# Substitutions in a minibinder against a bacteriophage protein

The target is a bacteriophage protein from Pseudomonadota.

Target sequence: MGIYDGNSNMPKAAFPLTGNEQLPASTGLANGLKPQDETISPIQLSVFGTPAVALTDGANIAIDASQSKLYTVTLAGNRTLSNPTNLQAGQRWDIIVTQDGTGNRTLAYGAAYKKVGGAVTLSTAAGAIDILHCWTDGTTVYVTIDKAFT

Starting minibinder: SESEAEEFLRMLRGEGIFVYIYIRYEVREELARKYGLSEEEIQRLLSNPRARRKIYRFFRDYMKNPSEPPDSPEVLREIERVADEIYEEVYRSQ

Here is the predicted structure of the unmutated complex.
Amino acid sequence: MGIYDGNSNMPKAAFPLTGNEQLPASTGLANGLKPQDETISPIQLSVFGTPAVALTDGANIAIDASQSKLYTVTLAGNRTLSNPTNLQAGQRWDIIVTQDGTGNRTLAYGAAYKKVGGAVTLSTAAGAIDILHCWTDGTTVYVTIDKAFT
Amino acid sequence: SESEAEEFLRMLRGEGIFVYIYIRYEVREELARKYGLSEEEIQRLLSNPRARRKIYRFFRDYMKNPSEPPDSPEVLREIERVADEIYEEVYRSQ
Repeated sequence: MGIYDGNSNMPKAAFPLTGNEQLPASTGLANGLKPQDETISPIQLSVFGTPAVALTDGANIAIDASQSKLYTVTLAGNRTLSNPTNLQAGQRWDIIVTQDGTGNRTLAYGAAYKKVGGAVTLSTAAGAIDILHCWTDGTTVYVTIDKAFT
Repeated sequence: SESEAEEFLRMLRGEGIFVYIYIRYEVREELARKYGLSEEEIQRLLSNPRARRKIYRFFRDYMKNPSEPPDSPEVLREIERVADEIYEEVYRSQ
């Protein structure tokens, strides 16, 4: 089988490596059959179904709910998370929000967001990581926050 | 304490963020499947500091010595046990 591997000609967009993509036990998963390539990791595949999507940082952060189940953004200013586009009832996603080297960036939320379980104020330390957990009924986006444990 | 927060951030900045999200995802799925909780009930429950600490503790311990992948049957059984503890010790005590 040396010259033909069956799937080597499938081009994929690169995505950030997490260290969980190691072959053949890529990304620490017990999946020795999956070839290591530019596709998403087994964990991302089993949970997210698509690669993580980096959102564009700007005064208003746009998000297309049809693109992924996992989004990332690093804030370089005080921002508003806009109402998502392409909502469908039953969708769930996470947004990894990282403070830049300055910290103290704030995130406001568009009117479609309903905060559940308390305030959704970001951690303020430089480099802090928060995770927004979102789900929708197709119209309202319900959000909770998972903050650094201090 | 400050050192615990710094350790957590270090784990998340590296390879751990996806492991953490996966563990939480599996806890959420078990709460829905086994206990029939709605998405709103689950998200409110997982926002409770006691529930968050149980997930964080498991994540921290796993990352210190990961002997099996997080989606292995053995680790999944441990994650399901965390979901059981959250249901019994946090949900039912509210």

Every structure and binding outcome here comes from prediction, and nothing was measured.

## 1. Pro66Arg

Pro66Arg left predicted binding about the same. Neither proline nor arginine at this binder loop position made steady contact with the target. The pose shifted and binder Pro70 lost touch with target Ile43, at no evident cost. The starting design remained the parent sequence.

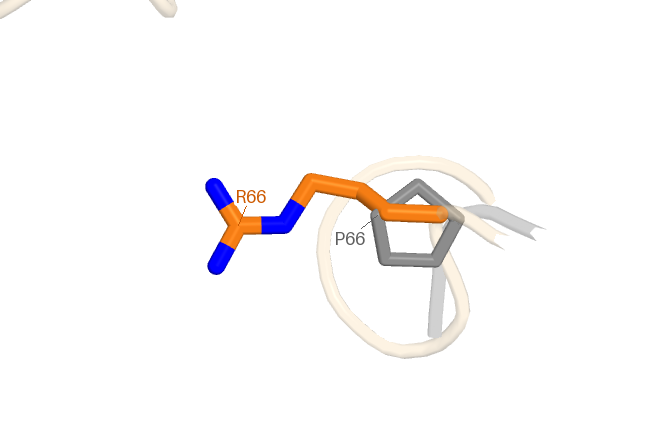
Pro66Arg, with the old binder laid onto the new pose; close-ups show old side chains in gray, new ones in orange and target residues in blue, though none is near enough here. Here and below, any dashes link polar atoms that lie close in one sampled model; a bond that most other predictions lack is treated as absent in the text.

## 2. Arg52Met

With Arg52Met, computed binding went down sharply. Arg52, in the binder's fourth helix, had formed a salt bridge with target Asp146 and a hydrogen bond to the backbone of target Lys147. Methionine is long and flexible but uncharged, and missing those polar links may explain why the mutant had no reliable pose.

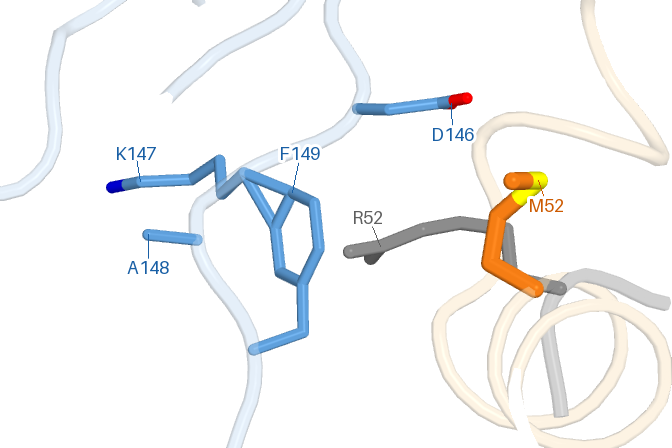
Arg52Met with target Asp146, Lys147, Ala148 and Phe149.

## 3. Glu15Gln

Glu15Gln was strongly disfavored by the calculation. Glu15, in the binder's second helix, had no steady target contact, yet exchanging its acid for an amide left the placement of the binder uncertain. The contacts do not explain this.

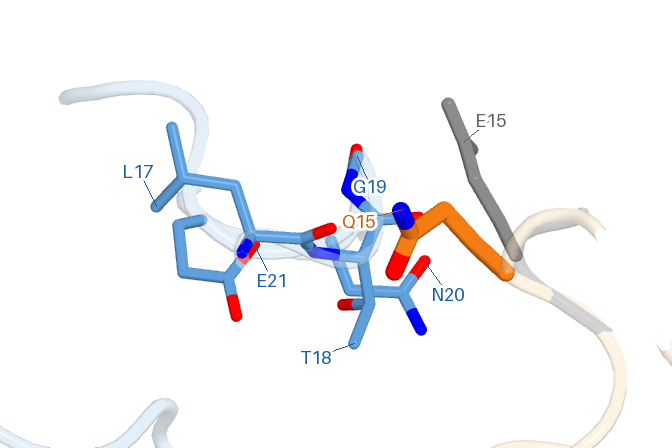
Glu15Gln laid onto the parent pose, near target Leu17 through Glu21.

## 4. Gln43Glu

Predicted binding was essentially unchanged by Gln43Glu. In the binder's third helix, Gln43 had rested against target Trp135. In a shifted pose, glutamate instead formed a salt bridge with target Arg92 and a hydrogen bond to target Thr144. Binder Arg24 also came close to Arg92, and repulsion between these positive charges may have offset the gains. The substitution was not kept.

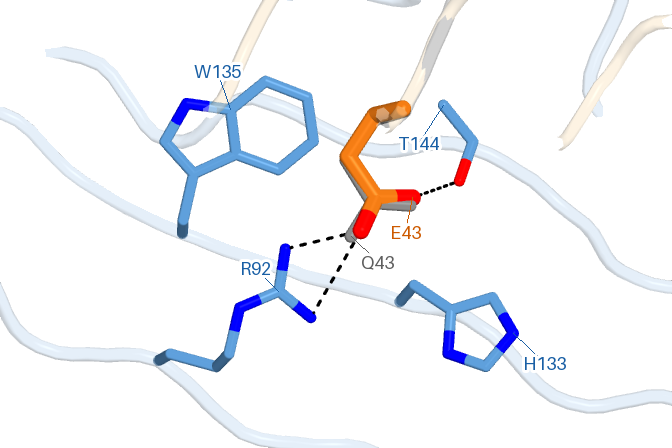
Gln43Glu with target Arg92, His133, Trp135 and Thr144.

## 5. Glu15Gly

Glu15Gly made little difference to computed binding and was not carried forward. Glycine only grazed target Leu17 and Thr18. As the pose moved, binder Arg13 and Arg44 gained hydrogen bonds to the backbone of target Ala126 and Val116, respectively, while binder Ile17 lost contact with target Ile131. Since glycine was tolerated, missing charge alone cannot explain the glutamine result.

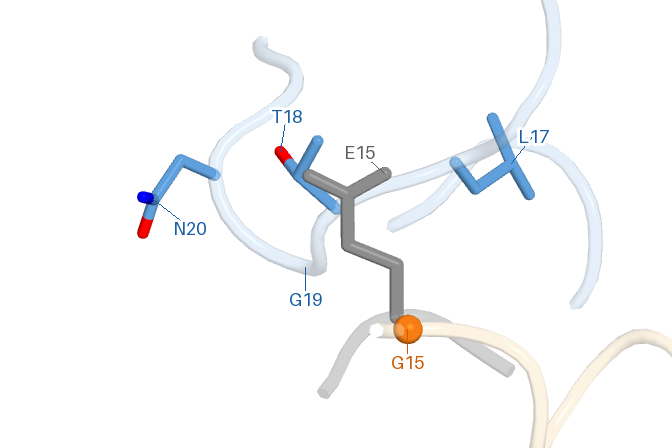
Glu15Gly with target Leu17, Thr18, Gly19 and Asn20.

## 6. Arg24Met

The Arg24Met mutant was a much poorer predicted binder. From the binder's second helix, Arg24 had lain against target His133, hydrogen-bonded to it and formed a salt bridge with target Asp146. No convincing pose emerged with methionine, suggesting that a long nonpolar chain cannot stand in for arginine's charged tip.

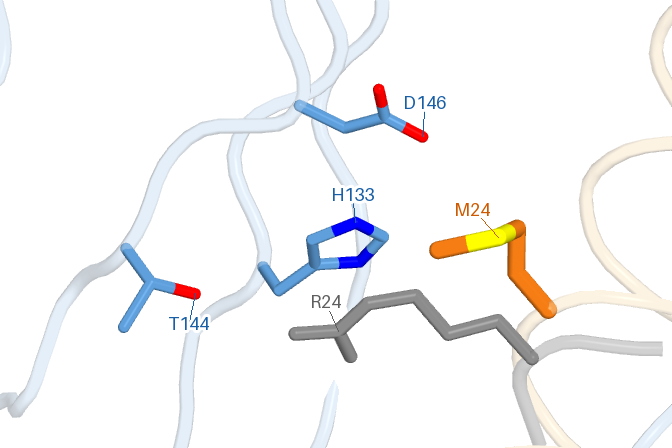
Arg24Met with target His133, Thr144 and Asp146.

## 7. Arg24Glu

Arg24Glu was predicted to diminish binding greatly. The binder could not be placed with confidence. Glutamate would put a negative charge where arginine had paired with target Asp146, plausibly turning attraction into repulsion, although methionine had fared badly without any such repulsion.

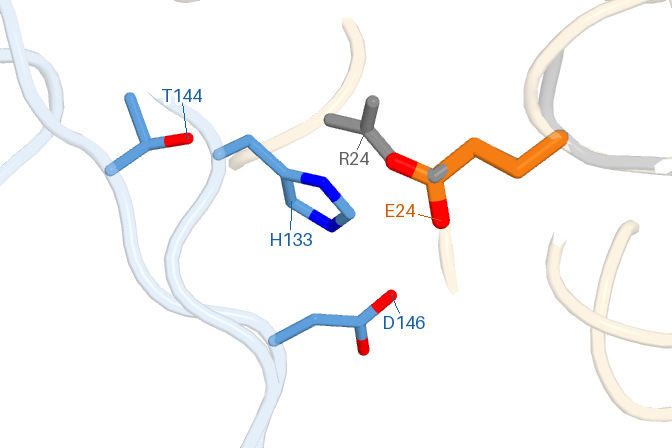
Arg24Glu laid onto the parent pose, near target His133, Thr144 and Asp146.

## 8. Pro70Trp

Computed binding fell steeply with Pro70Trp. Pro70, in a binder loop, had touched target Ile43, and the mutant had no dependable pose. Pro66Arg had shed that same contact harmlessly, so tryptophan's bulk or the loss of proline's rigidity seems a likelier cause.

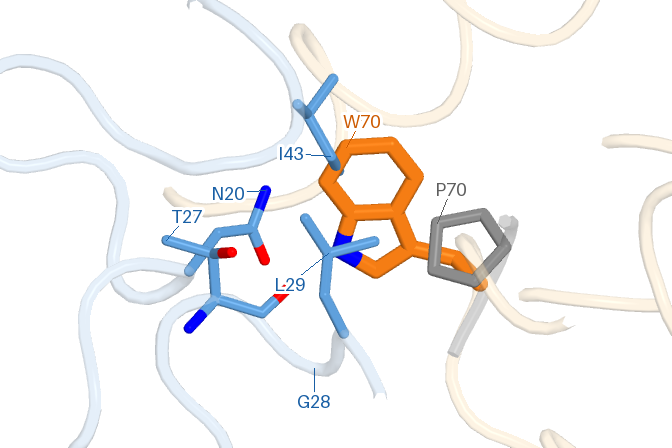
Pro70Trp laid onto the parent pose, near target Thr27, Leu29 and Ile43.

## 9. Phe18Tyr

Phe18Tyr substantially reduced predicted binding. Phe18, in the binder's second helix, had nestled against target Gln44 and Leu70. Tyrosine adds only a hydroxyl group, yet the pose became uncertain. The site may lack either room for that group or a hydrogen-bond partner to compensate for burying it.

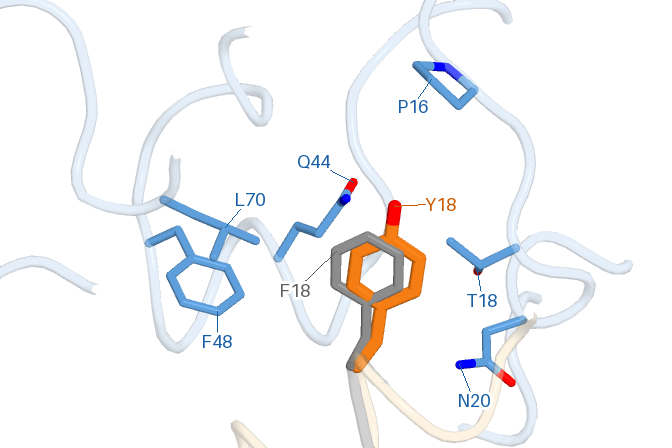
Phe18Tyr laid onto the parent pose, near target Gln44, Phe48 and Leu70.

## 10. Glu15Ala

The calculation heavily disfavored Glu15Ala. Like glutamate, alanine made no steady target contact. The binder shifted, bringing its Ala5 against target Phe149 and separating its Pro70 from target Ile43. These changes do not explain why alanine and glutamine were costly here while glycine was not.

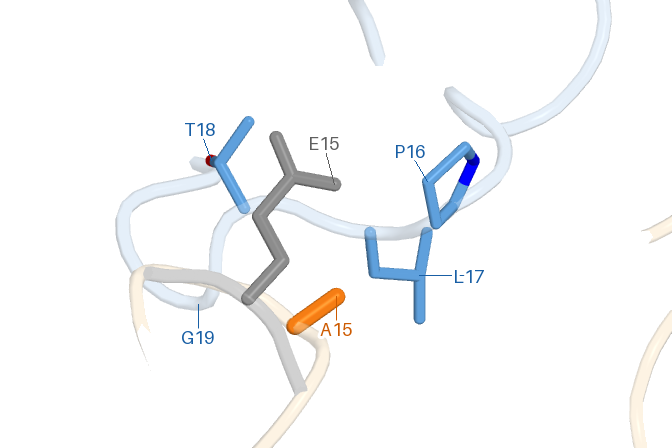
Glu15Ala, with the old binder laid onto the new pose, near target Pro16 through Gly19.

## 11. Arg24Gln

Arg24Gln gave a far poorer predicted binder. Glutamine can donate hydrogen bonds, but it is shorter than arginine and cannot form a salt bridge with target Asp146. As with methionine and glutamate, no trustworthy pose was found, pointing to a need for arginine's combination of reach, charge and hydrogen bonding.

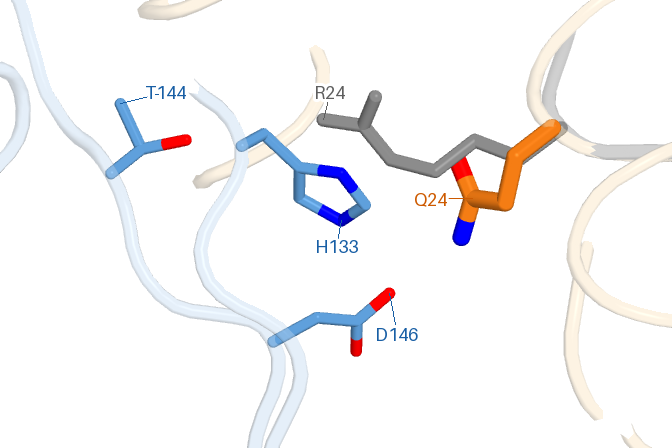
Arg24Gln laid onto the parent pose, near target His133, Thr144 and Asp146.

## 12. Arg13Lys

With Arg13Lys, computed binding held roughly steady. Arg13, in a binder loop, had only brushed target Gly127 and Ile129, and lysine brushed Ile129 alone. A shift in pose brought binder Leu9 against Gly127. Swapping positive side chains at so light a contact apparently mattered little, and the parent sequence stayed as it was.

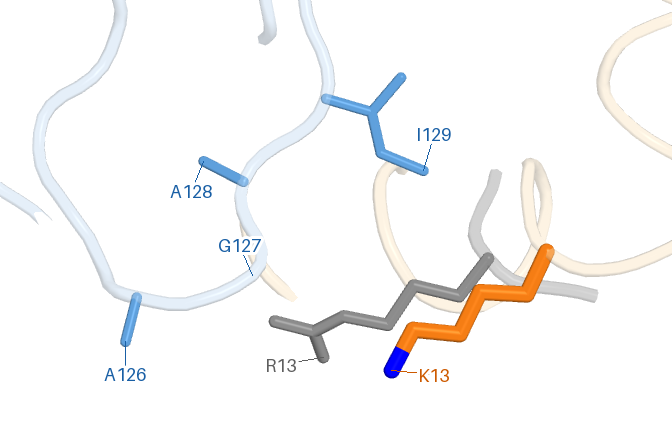
Arg13Lys with target Ala126, Gly127, Ala128 and Ile129.

## 13. Tyr20Ile

Predicted binding dropped markedly with Tyr20Ile. Tyr20, in the binder's second helix, had lain against target Ile131 and Asp146 and hydrogen-bonded to the latter. Isoleucine is hydrophobic but lacks both the ring and the hydroxyl, and either loss could account for the absence of a reliable pose.

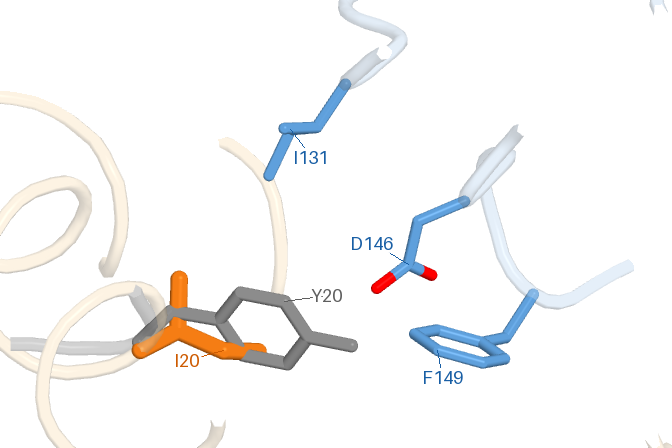
Tyr20Ile laid onto the parent pose, near target Ile131, Asp146 and Phe149.

## 14. Tyr22Asn

Tyr22Asn was predicted to diminish binding severely. Tyr22, also in the binder's second helix, had leaned on target Val47, and the mutant's placement was uncertain. Small, polar asparagine covers a nonpolar surface poorly and is less suited to a helix, so the cause could lie in the interface or in the binder's own fold.

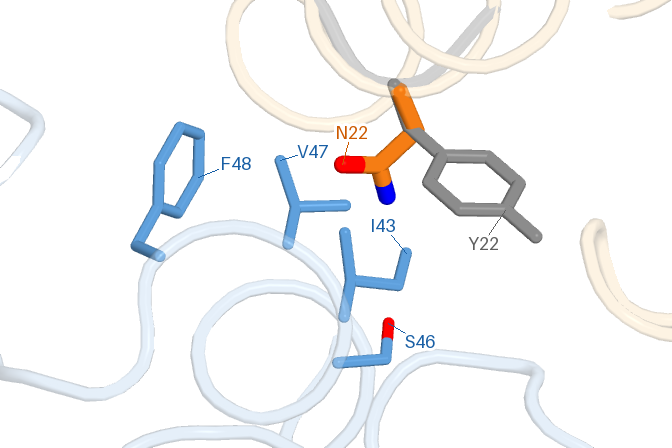
Tyr22Asn laid onto the parent pose, near target Ile43, Ser46, Val47 and Phe48.

## 15. Glu40Leu

Glu40Leu improved predicted binding. Glu40, in the binder's third helix, had made only glancing contact with target Trp135, whereas leucine settled against target Val116. The pose shifted, and binder Gln43 also moved from Trp135 to Val116. A hydrophobic side chain probably suits this nonpolar patch better than a carboxylate, which is costly to pull out of water. This mutant became the parent sequence.

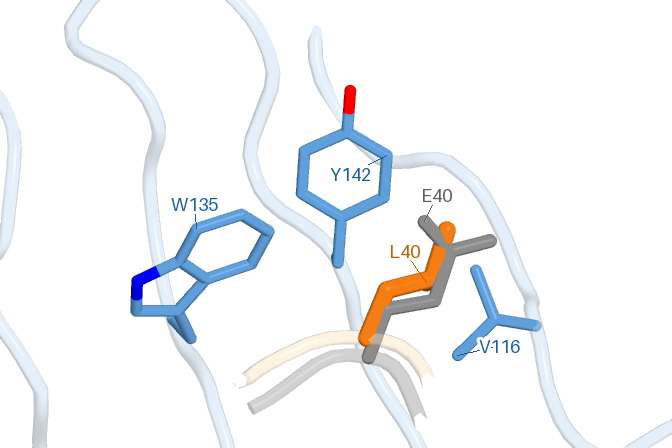
Glu40Leu with target Val116, Trp135 and Tyr142.

## 16. Arg24Glu

In the Leu40 parent sequence, Arg24Glu sent computed binding far down. Here binder Arg24 had rested on and hydrogen-bonded to target His133, without a salt bridge to Asp146. Glutamate again gave no credible pose, suggesting that arginine's role extends beyond that one ion pair.

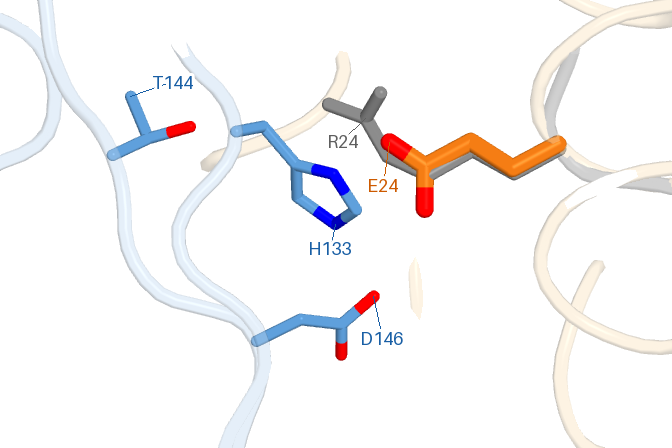
Arg24Glu laid onto the Leu40 parent pose, near target His133, Thr144 and Asp146.

## 17. Arg52Pro

Arg52Pro was strongly disfavored by the calculation. In the parent sequence, binder Arg52 had paired with target Asp146, hydrogen-bonded to the Lys147 backbone and lain against Phe149. Proline scarcely reached Asp146 and Phe149. Binder Arg24 regained its salt bridge to Asp146 in the shifted pose, but this did not compensate. Proline may disturb the helix, though the methionine result suggests that losing arginine's polar contacts is damaging enough.

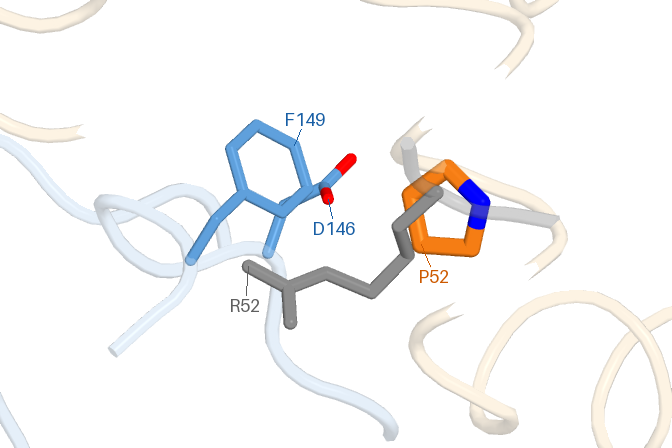
Arg52Pro, with the old binder laid onto the new pose, near target Asp146 and Phe149.

## 18. Gln43Met

Gln43Met was predicted to boost binding. In the parent sequence, binder Gln43 had touched target Val116, Tyr142 and Thr144 and hydrogen-bonded to the backbone of His133 and Tyr142. Methionine gave up those hydrogen bonds but fitted against target Val116, Cys134, Trp135, Tyr142, Val143 and Thr144. Its flexible, nonpolar chain seems to fill this site better than glutamine, whose replacement by glutamate had brought no gain.

The pose adjusted as well. Binder Leu40 moved from Val116 onto Trp135 and Tyr142, binder Arg24 recovered its salt bridge to Asp146, and binder Ser47 left Thr144. The substitution was kept.

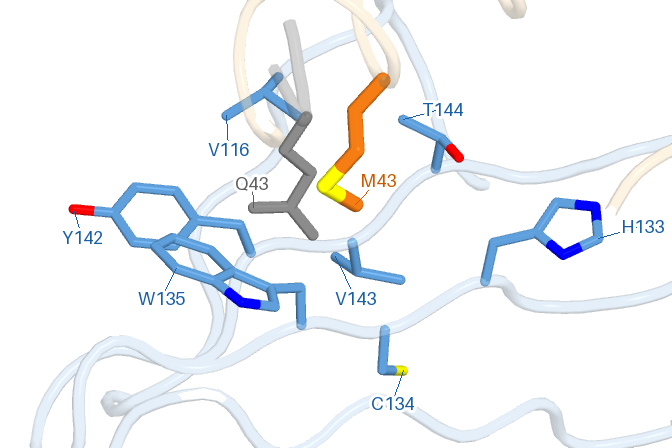
Gln43Met with target Val116, His133, Cys134, Trp135, Tyr142, Val143 and Thr144.

## What the predictions favor for this target

The best design was Glu40Leu + Gln43Met, a far better predicted binder than the starting design, with a confidently modelled interface.

Final sequence: SESEAEEFLRMLRGEGIFVYIYIRYEVREELARKYGLSELEIMRLLSNPRARRKIYRFFRDYMKNPSEPPDSPEVLREIERVADEIYEEVYRSQ

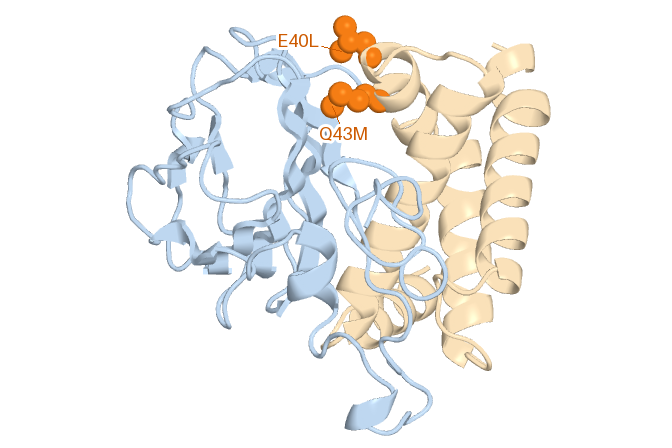
The final complex, with the target in pale blue, the binder in pale orange and the Glu40Leu + Gln43Met side chains as orange spheres.

The predictions favor hydrophobic side chains at binder positions 40 and 43, where leucine and methionine together cover the target patch around Val116, Trp135 and Tyr142. Beside it, they favor a polar network centered on target Asp146, with arginines at binder positions 24 and 52 and tyrosine at 20. Arg24 also engages target His133, and Arg52 the backbone of target Lys147.

Binder position 18 is best left as phenylalanine, facing target Ile43, Gln44 and Leu70. Binder Ile17 and Ile21 against target Ile96 and Ile131, and binder Phe8, Leu9 and Leu12 around target Ile129 and Ala148, supply further nonpolar contact, though they were never varied.

The calculations argue against neutral or acidic replacements for Arg24, methionine or proline at 52, isoleucine at 20, a hydroxyl on Phe18, asparagine at 22 and tryptophan at 70. Binder positions 13 and 66 tolerated the substitutions tried, without predicted gain. Glu15 is safest left alone, since glutamine and alanine were costly in the predictions even though it had no steady contact in the starting design.